Scientist: The target is ubiquitin-related modifier 1 from Pleosporineae: MSDDATIPITIEFSGGLEILFANQKKYNLSLPTKDESGEPATVAFLVRYLCDHIMKDPRKELFVLDDTVRPGILVLINEADWELEGEDKYQVQKDDHIMFVSTLHGG

The starting binder is a nanobody: QVQLQESGGGLVQAGGSLRLSCVASGRTTLMDRHVWFRQAPGKERKFVAAINIILTSYAESVKGRFTISRDNAKNTVHLQMNSLKPEDTAVYYCHSFDEELGEDYWGKGTQVTVSS

Folding the sequences together gives this model.
Amino acid sequence: MSDDATIPITIEFSGGLEILFANQKKYNLSLPTKDESGEPATVAFLVRYLCDHIMKDPRKELFVLDDTVRPGILVLINEADWELEGEDKYQVQKDDHIMFVSTLHGG
Amino acid sequence: QVQLQESGGGLVQAGGSLRLSCVASGRTTLMDRHVWFRQAPGKERKFVAAINIILTSYAESVKGRFTISRDNAKNTVHLQMNSLKPEDTAVYYCHSFDEELGEDYWGKGTQVTVSS
């Protein structure tokens, strides 16, 4: 399959994390439905996608540690803590609202 | 050790108000981020509001009705809930994260029941 199928999702950054993303809190993304290996797109893929295509600040360590979202960043999938949804293995769905809330203090 | 204790829940009629408190005992200061979650019977626990040092975030369903705040002098986080609706009925949990220790803490929850 060579089509570039995508799904619409909303990403929100809060708690100061938006500094890494051009100070823009909300992004309406068309996320590829498949990851680099052709598997369905998960939150793990979404995090790499945000780092590779959306992030404008070189300090990736404020968002990612050990190939996953940094400890202390709250990840909310449609208002549910991602811990309840399978964490980074959650398969992203059309119209999902995924919010990242950090302990950053601005600046 | 650190313990979180919620209070202020109860039974209220729709349109009413409640103020929840979460006291952090076993520490001299509040932590880096505090969150209110709520869980209705048979439902998944859902985000309500968060506060770090000064920045606040809210679930869309509560914006304009609920206000989270922190009182550093009393090691207390509050959730002021106005214009309550039956769908706000849930057990409300306080959650806190200490970034220096990498530890998170949960309260036992306080019941909020909004009758029609």

With residues numbered sequentially along each chain, where do the two meet?

Colleague: The site includes the target's strand residues Leu74, Leu76 and Val101, loops around Gly15, Gly72 and Thr103, and an acidic stretch around Glu79. The nanobody uses all three CDR loops plus framework residues such as Phe37, Lys46 and Phe47. The structures and binding effects discussed here are all computed, and none is measured.

Scientist: What does arginine in place of Asp104 do? That CDR3 aspartate has no lasting contact with the target.

Colleague: Predicted binding is stronger, and this design becomes the incumbent, the best so far. Arg104 hydrogen-bonds to the backbone of target Pro71, and the binder's Phe37 and Phe97 gain packing, though a few other contacts go. Longer reach and a positive charge near the target's acidic residues probably both help.

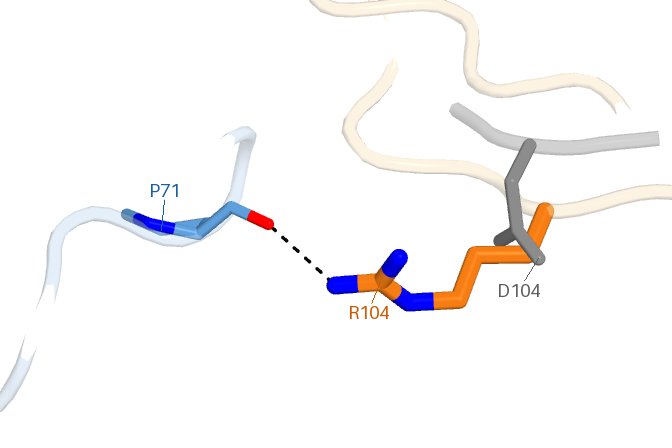
Arginine in place of Asp104 beside target Pro71, with the old side chain gray, the new one orange and target residues blue. These views use one predicted model apiece and draw its polar contacts as dashes; the text counts only contacts that most of the models share.

Scientist: How about aspartate in place of Asn52? This CDR2 asparagine hydrogen-bonds to the target backbone at Gly15 and Ser102 and rests against Thr103.

Colleague: The calculation strongly disfavors it, so the incumbent stays. Asp52 keeps only the contact with target Thr103. Aspartate resembles asparagine in shape but cannot donate hydrogen bonds, and it likely leaves an unpaired charge against the target backbone.

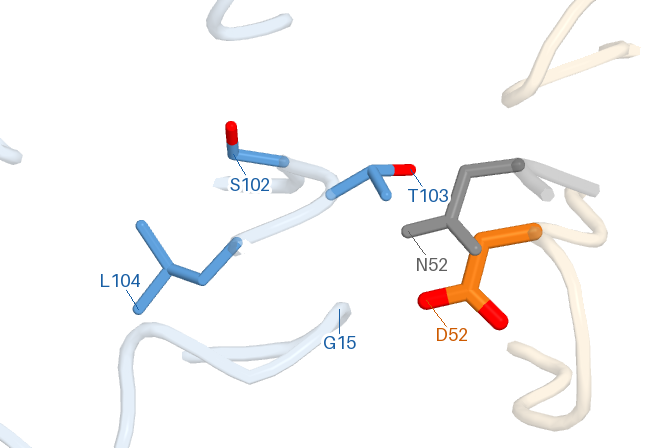
Aspartate in place of Asn52, with target Gly15, Ser102, Thr103 and Leu104.

Scientist: Take glutamate in place of Leu55 with tyrosine in place of Glu100. Leu55 in CDR2 lies against target Gly15, while Glu100 in CDR3 has no persistent contact.

Colleague: The pair is predicted to bind more tightly, and both mutations are carried forward. Glu55 still covers target Gly15, hydrogen-bonds to its backbone and to Ser14, and forms a salt bridge with Lys25. That plausibly outweighs the nearby negative charge of target Glu18 and a lost salt bridge from the binder's Glu99 to target Arg70. Tyr100 makes no lasting contact, but neither mutation appears alone, so the credit cannot be assigned.

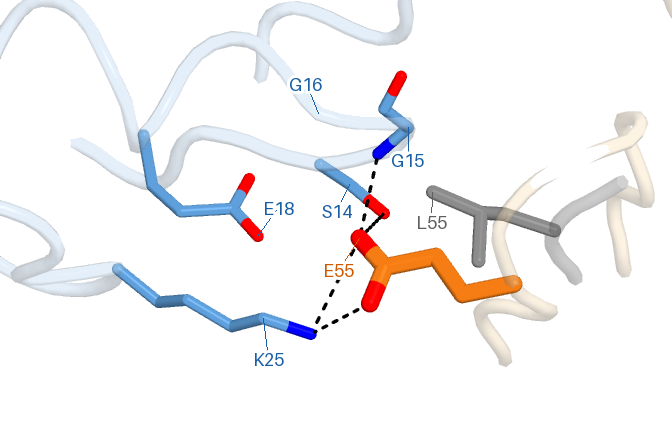
Glutamate in place of Leu55, with target Ser14, Gly15, Glu18 and Lys25.

Scientist: And methionine in place of Arg33 with valine in place of Asn52? Arg33 in CDR1 hydrogen-bonds to the target backbone at Gly72 and Val101 and touches Leu74 and Thr103. Asn52 bonds to the backbone of target Gly15 and Ser102.

Colleague: Predicted binding is about the same, and neither is kept. Met33 lies against target Leu74 and Val101 through Thr103, while Val52 meets Gly15, Thr103 and His105. Nonpolar packing may make up for the missing hydrogen bonds. That suggests aspartate's trouble at position 52 has more to do with its charge than with lost bonds alone.

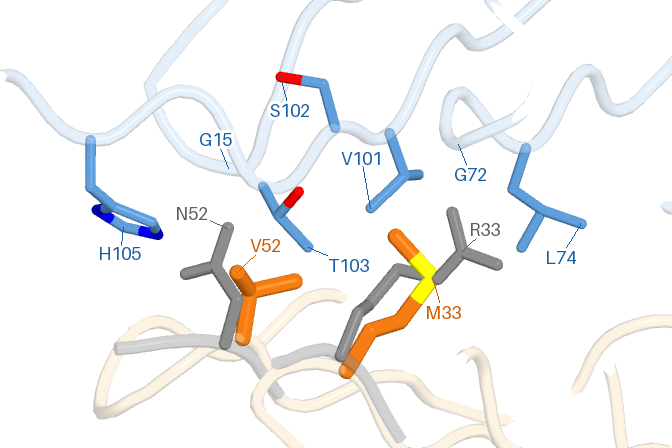
Methionine in place of Arg33 and valine in place of Asn52, with target Gly15, Leu74, Val101 and Thr103.

Scientist: In CDR3, what about valine in place of Phe97 and methionine in place of Glu99? The ring covers target Pro71 and Gly72, and the glutamate hydrogen-bonds to target Thr103.

Colleague: That design is a far poorer predicted binder and is set aside. Val97 only grazes target Gly72, and Met99 rests on target His105 without the hydrogen bond. A short, branched side chain probably cannot fill the ring's space, though either mutation could contribute.

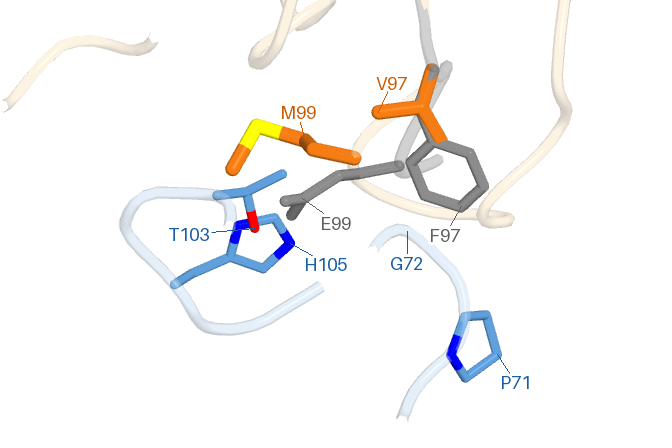
Valine in place of Phe97 and methionine in place of Glu99, with target Pro71, Gly72, Thr103 and His105.

Scientist: Suppose we have lysine in place of Arg33 and leucine in place of Phe97. Again, the arginine bonds to the backbone of target Gly72 and Val101, and the ring covers target Pro71 and Gly72.

Colleague: Together they are expected to hurt, so the incumbent stands. Lys33 touches only target Thr103, and Leu97 only target Gly72. Lysine keeps the charge without arginine's backbone bonds, and leucine covers less surface, so both may cost something.

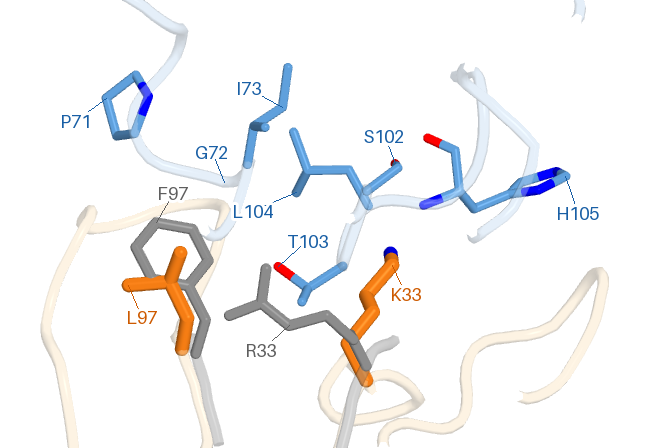
Lysine in place of Arg33 and leucine in place of Phe97, with target Pro71, Gly72 and Thr103.

Scientist: What of lysine in place of Glu99 alone, where the glutamate hydrogen-bonds to target Thr103?

Colleague: Predicted binding is weaker, and the mutation is dropped. Lys99 loses that bond and touches the target's terminal Gly107. The reversed charge may also be unwelcome near target Arg70, which Glu99 sometimes pairs with.

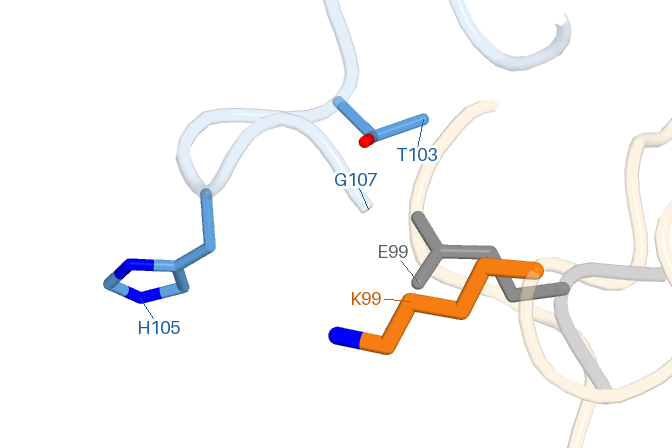
Lysine in place of Glu99, with target Thr103, His105 and Gly107.

Scientist: Does valine in place of Ile54 matter? That CDR2 isoleucine leans on target His105.

Colleague: The calculation sees little difference, and isoleucine stays. Val54 just brushes target Leu104. Elsewhere, the binder's Lys46 meets target Ala80 and its Glu99 pairs with target Arg70. The lost contact seems either minor or compensated.

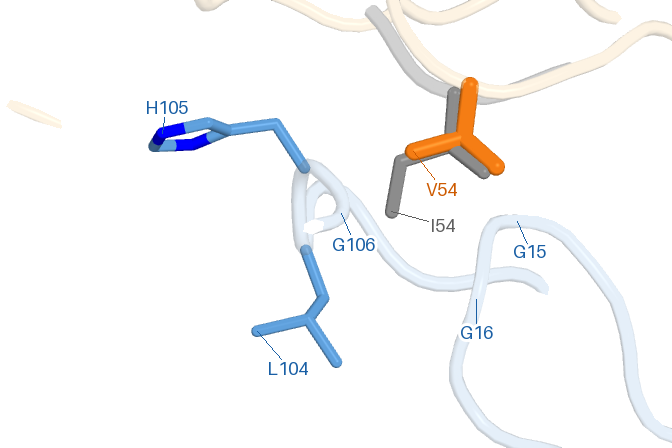
Valine in place of Ile54, with target Gly15, Leu104 and His105.

Scientist: Consider glutamate in place of Asp32 and leucine in place of Arg33 in CDR1. Both old residues touch target Thr103, and the arginine also has its backbone bonds and its contact with target Leu74.

Colleague: Predicted binding hardly moves, so neither is adopted. Glu32 reaches target Thr103 and His105, while Leu33 retains only Thr103. The salt bridge from the binder's Glu99 to target Arg70 returns, perhaps offsetting the losses. Arginine's hydrogen bonds again look replaceable.

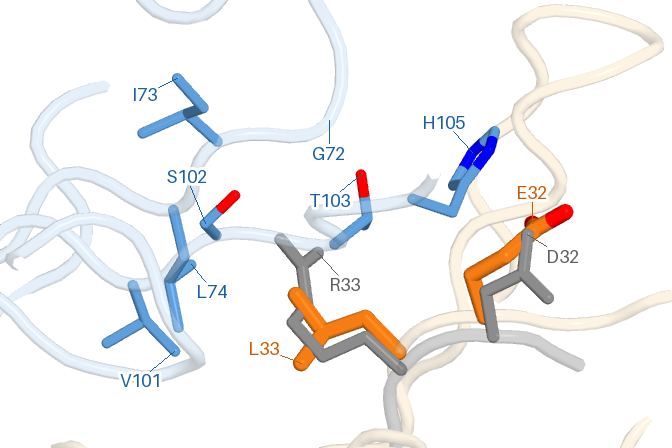
Glutamate in place of Asp32 and leucine in place of Arg33, with target Gly72, Leu74, Thr103 and His105.

Scientist: And asparagine in place of Asp32, the residue resting against target Thr103?

Colleague: It is neither favored nor disfavored, leaving the incumbent as it is. Asn32 makes only a glancing contact with target His105. Apparently neither the charge nor the original contact counts for much here.

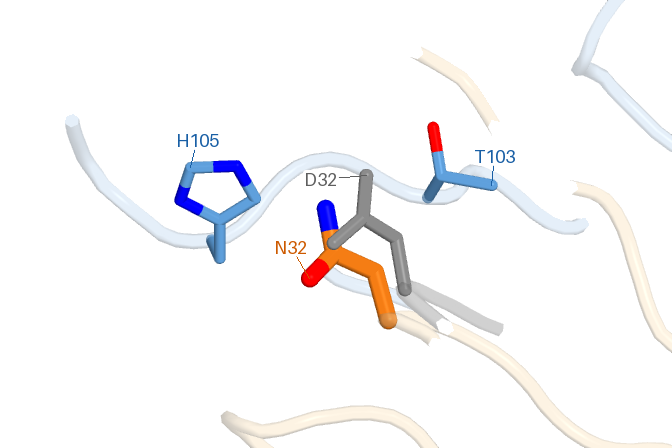
Asparagine in place of Asp32, with target Thr103 and His105.

Scientist: What happens with methionine in place of Val35 and leucine in place of Ser57? Val35 in CDR1 sits against target Leu74, and Ser57 in CDR2 hydrogen-bonds to target Ser14.

Colleague: This design is predicted to bind much more weakly and is discarded. Met35 still meets target Leu74, and Leu57 meets target Val101. However, the binder's Phe37 loses target Leu74, Asn52 loses its bond to target Gly15, and Glu55 no longer packs there. The added bulk at one or both positions may push neighboring residues off the surface.

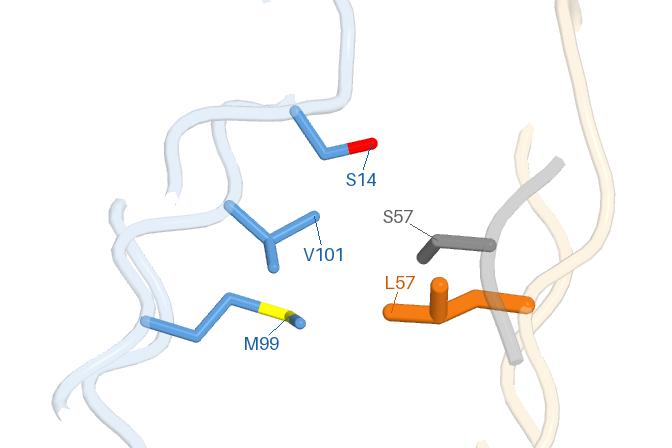
Leucine in place of Ser57, with target Ser14, Met99 and Val101.

Scientist: How do glutamine in place of Glu99 and lysine in place of Arg104 fare? Glu99 bonds to target Thr103, and Arg104 now only skims target Ile73 and Glu83.

Colleague: Predicted binding is essentially unchanged, and the incumbent remains. Gln99 lightly touches target Thr103 and His105, while Lys104 forms a salt bridge with target Glu83. A gain may be balancing a loss, and either positive residue seems workable at position 104.

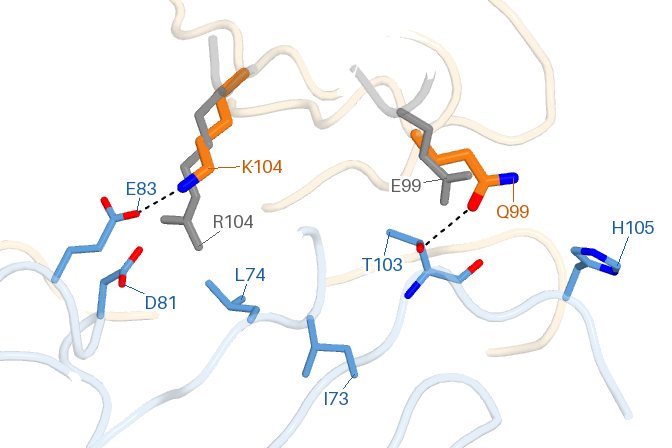
Glutamine in place of Glu99 and lysine in place of Arg104, with target Ile73, Glu83, Thr103 and His105.

Scientist: What about methionine in place of Arg33 by itself? The arginine bonds to the target backbone at Gly72 and Val101 and touches Leu74 and Thr103.

Colleague: It is about as good a predicted binder as the incumbent, which stays. Met33 settles against target Leu74 and Val101. The binder's Phe97 gains target Leu74 as Phe37 loses it, and Asn52 gives up its bond to target Ser102. It looks like an even trade of polar contacts for nonpolar ones.

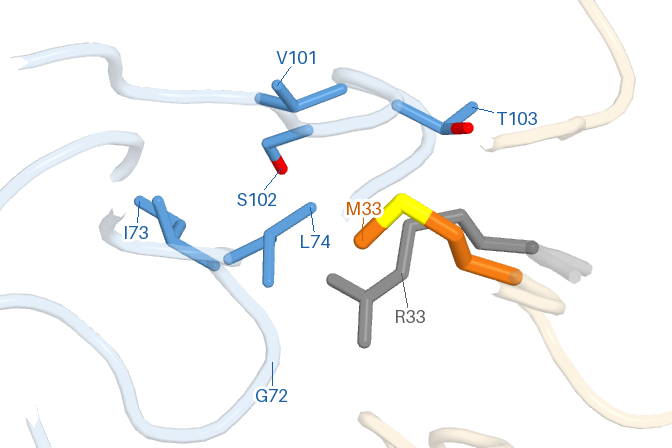
Methionine in place of Arg33, with target Gly72, Leu74, Val101 and Thr103.

Scientist: Now combine methionine in place of Arg33 with valine in place of Ser57. That replaces the same arginine contacts and the serine's hydrogen bond to target Ser14.

Colleague: The calculation favors this design, and it becomes the incumbent with both mutations. Met33 again lies on target Leu74 and Val101, and Val57 packs against target Met99, although the binder's Asn52, Glu55 and Glu99 each lose a hydrogen bond. Since methionine alone changes little, valine appears to supply the gain, at least in its company. A compact nonpolar group probably suits this strand surface without crowding it, as leucine may.

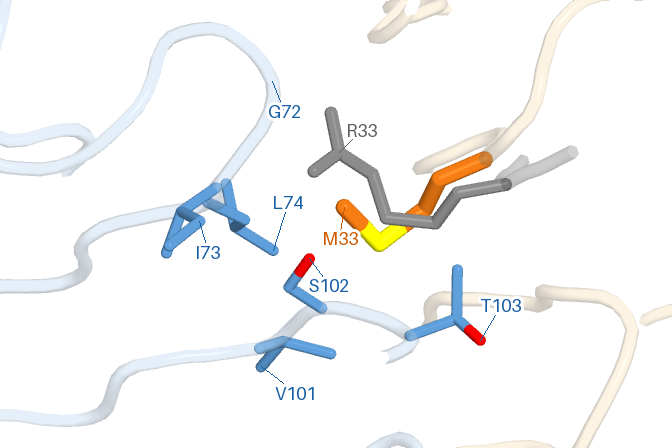
Methionine in place of Arg33, with target Gly72, Leu74, Val101 and Thr103.

Scientist: From there, what do tyrosine in place of Met33 and leucine in place of Val35 do? Both old residues touch target Leu74, and the methionine also touches target Val101.

Colleague: They are expected to hurt badly, so neither is kept. Leu35 stays on target Leu74, but Tyr33 contacts only target Thr103. The binder's Asn52 and Ile54 lose their contacts with target Gly15, and Phe97 shifts from target Leu74 to Pro71. Crowding is again plausible. Both designs that enlarge Val35 fare badly, though each carries a second mutation.

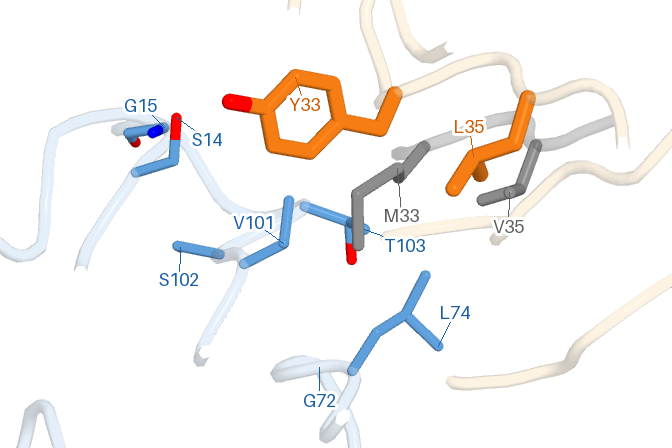
Tyrosine in place of Met33 and leucine in place of Val35, with target Gly15, Leu74, Val101 and Thr103.

Scientist: And methionine in place of Phe97 with proline in place of Gly102? In CDR3, the ring now covers target Gly72 and Leu74, while the glycine scarcely reaches target Pro71.

Colleague: Predicted binding is similar, and the incumbent holds. Met97 preserves both contacts, and Pro102 rests on target Pro71. Methionine may be long and flexible enough to stand in for the ring, although the proline could mask a small cost.

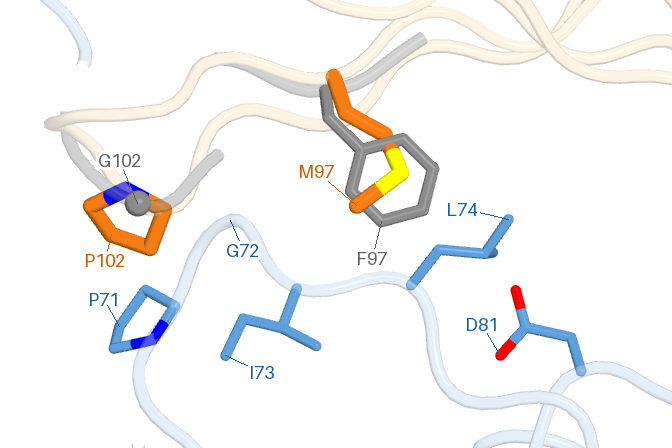
Methionine in place of Phe97 and proline in place of Gly102, with target Pro71, Gly72 and Leu74.

Scientist: Which design comes out best overall?

Colleague: The one carrying Met33, Glu55, Val57, Tyr100 and Arg104. It is predicted to bind far more tightly than the starting nanobody, and its interface is modelled with confidence. Its sequence is: QVQLQESGGGLVQAGGSLRLSCVASGRTTLMDMHVWFRQAPGKERKFVAAINIIETVYAESVKGRFTISRDNAKNTVHLQMNSLKPEDTAVYYCHSFDEYLGERYWGKGTQVTVSS

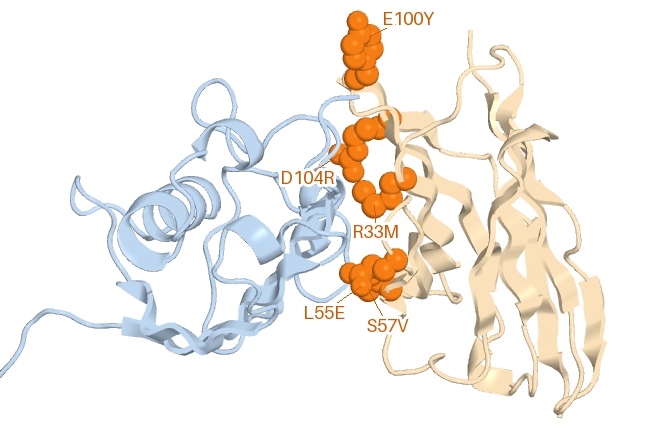
The final complex, with the target pale blue, the binder pale orange and side chains that differ from the start as orange spheres.

Scientist: So what does this target want from a binder?

Colleague: The predictions favor a closely fitted nonpolar center. The binder's Met33, Val35 and Phe97 gather around target Leu74, Phe37 and Phe47 cover target Leu76, and Val57 meets target Met99. Position 33 also accepts arginine, and position 97 seems to need the reach of phenylalanine or methionine. The framework's Lys46 and Phe47 hydrogen-bond to the target backbone at Asn78 and Glu79.

Around that center, they favor complementary charges: a positive residue at binder position 104 facing target Asp81 and Glu83, Glu55 by target Lys25, and Glu99 by target Arg70. Position 52 does well with a neutral residue beside target Gly15, while positions 32 and 54 tolerate conservative mutations.

The calculation argues against aspartate at binder position 52 and lysine at 99. Less certainly, because the evidence comes from paired mutations, it disfavors enlarging Val35 or putting valine or leucine at 97.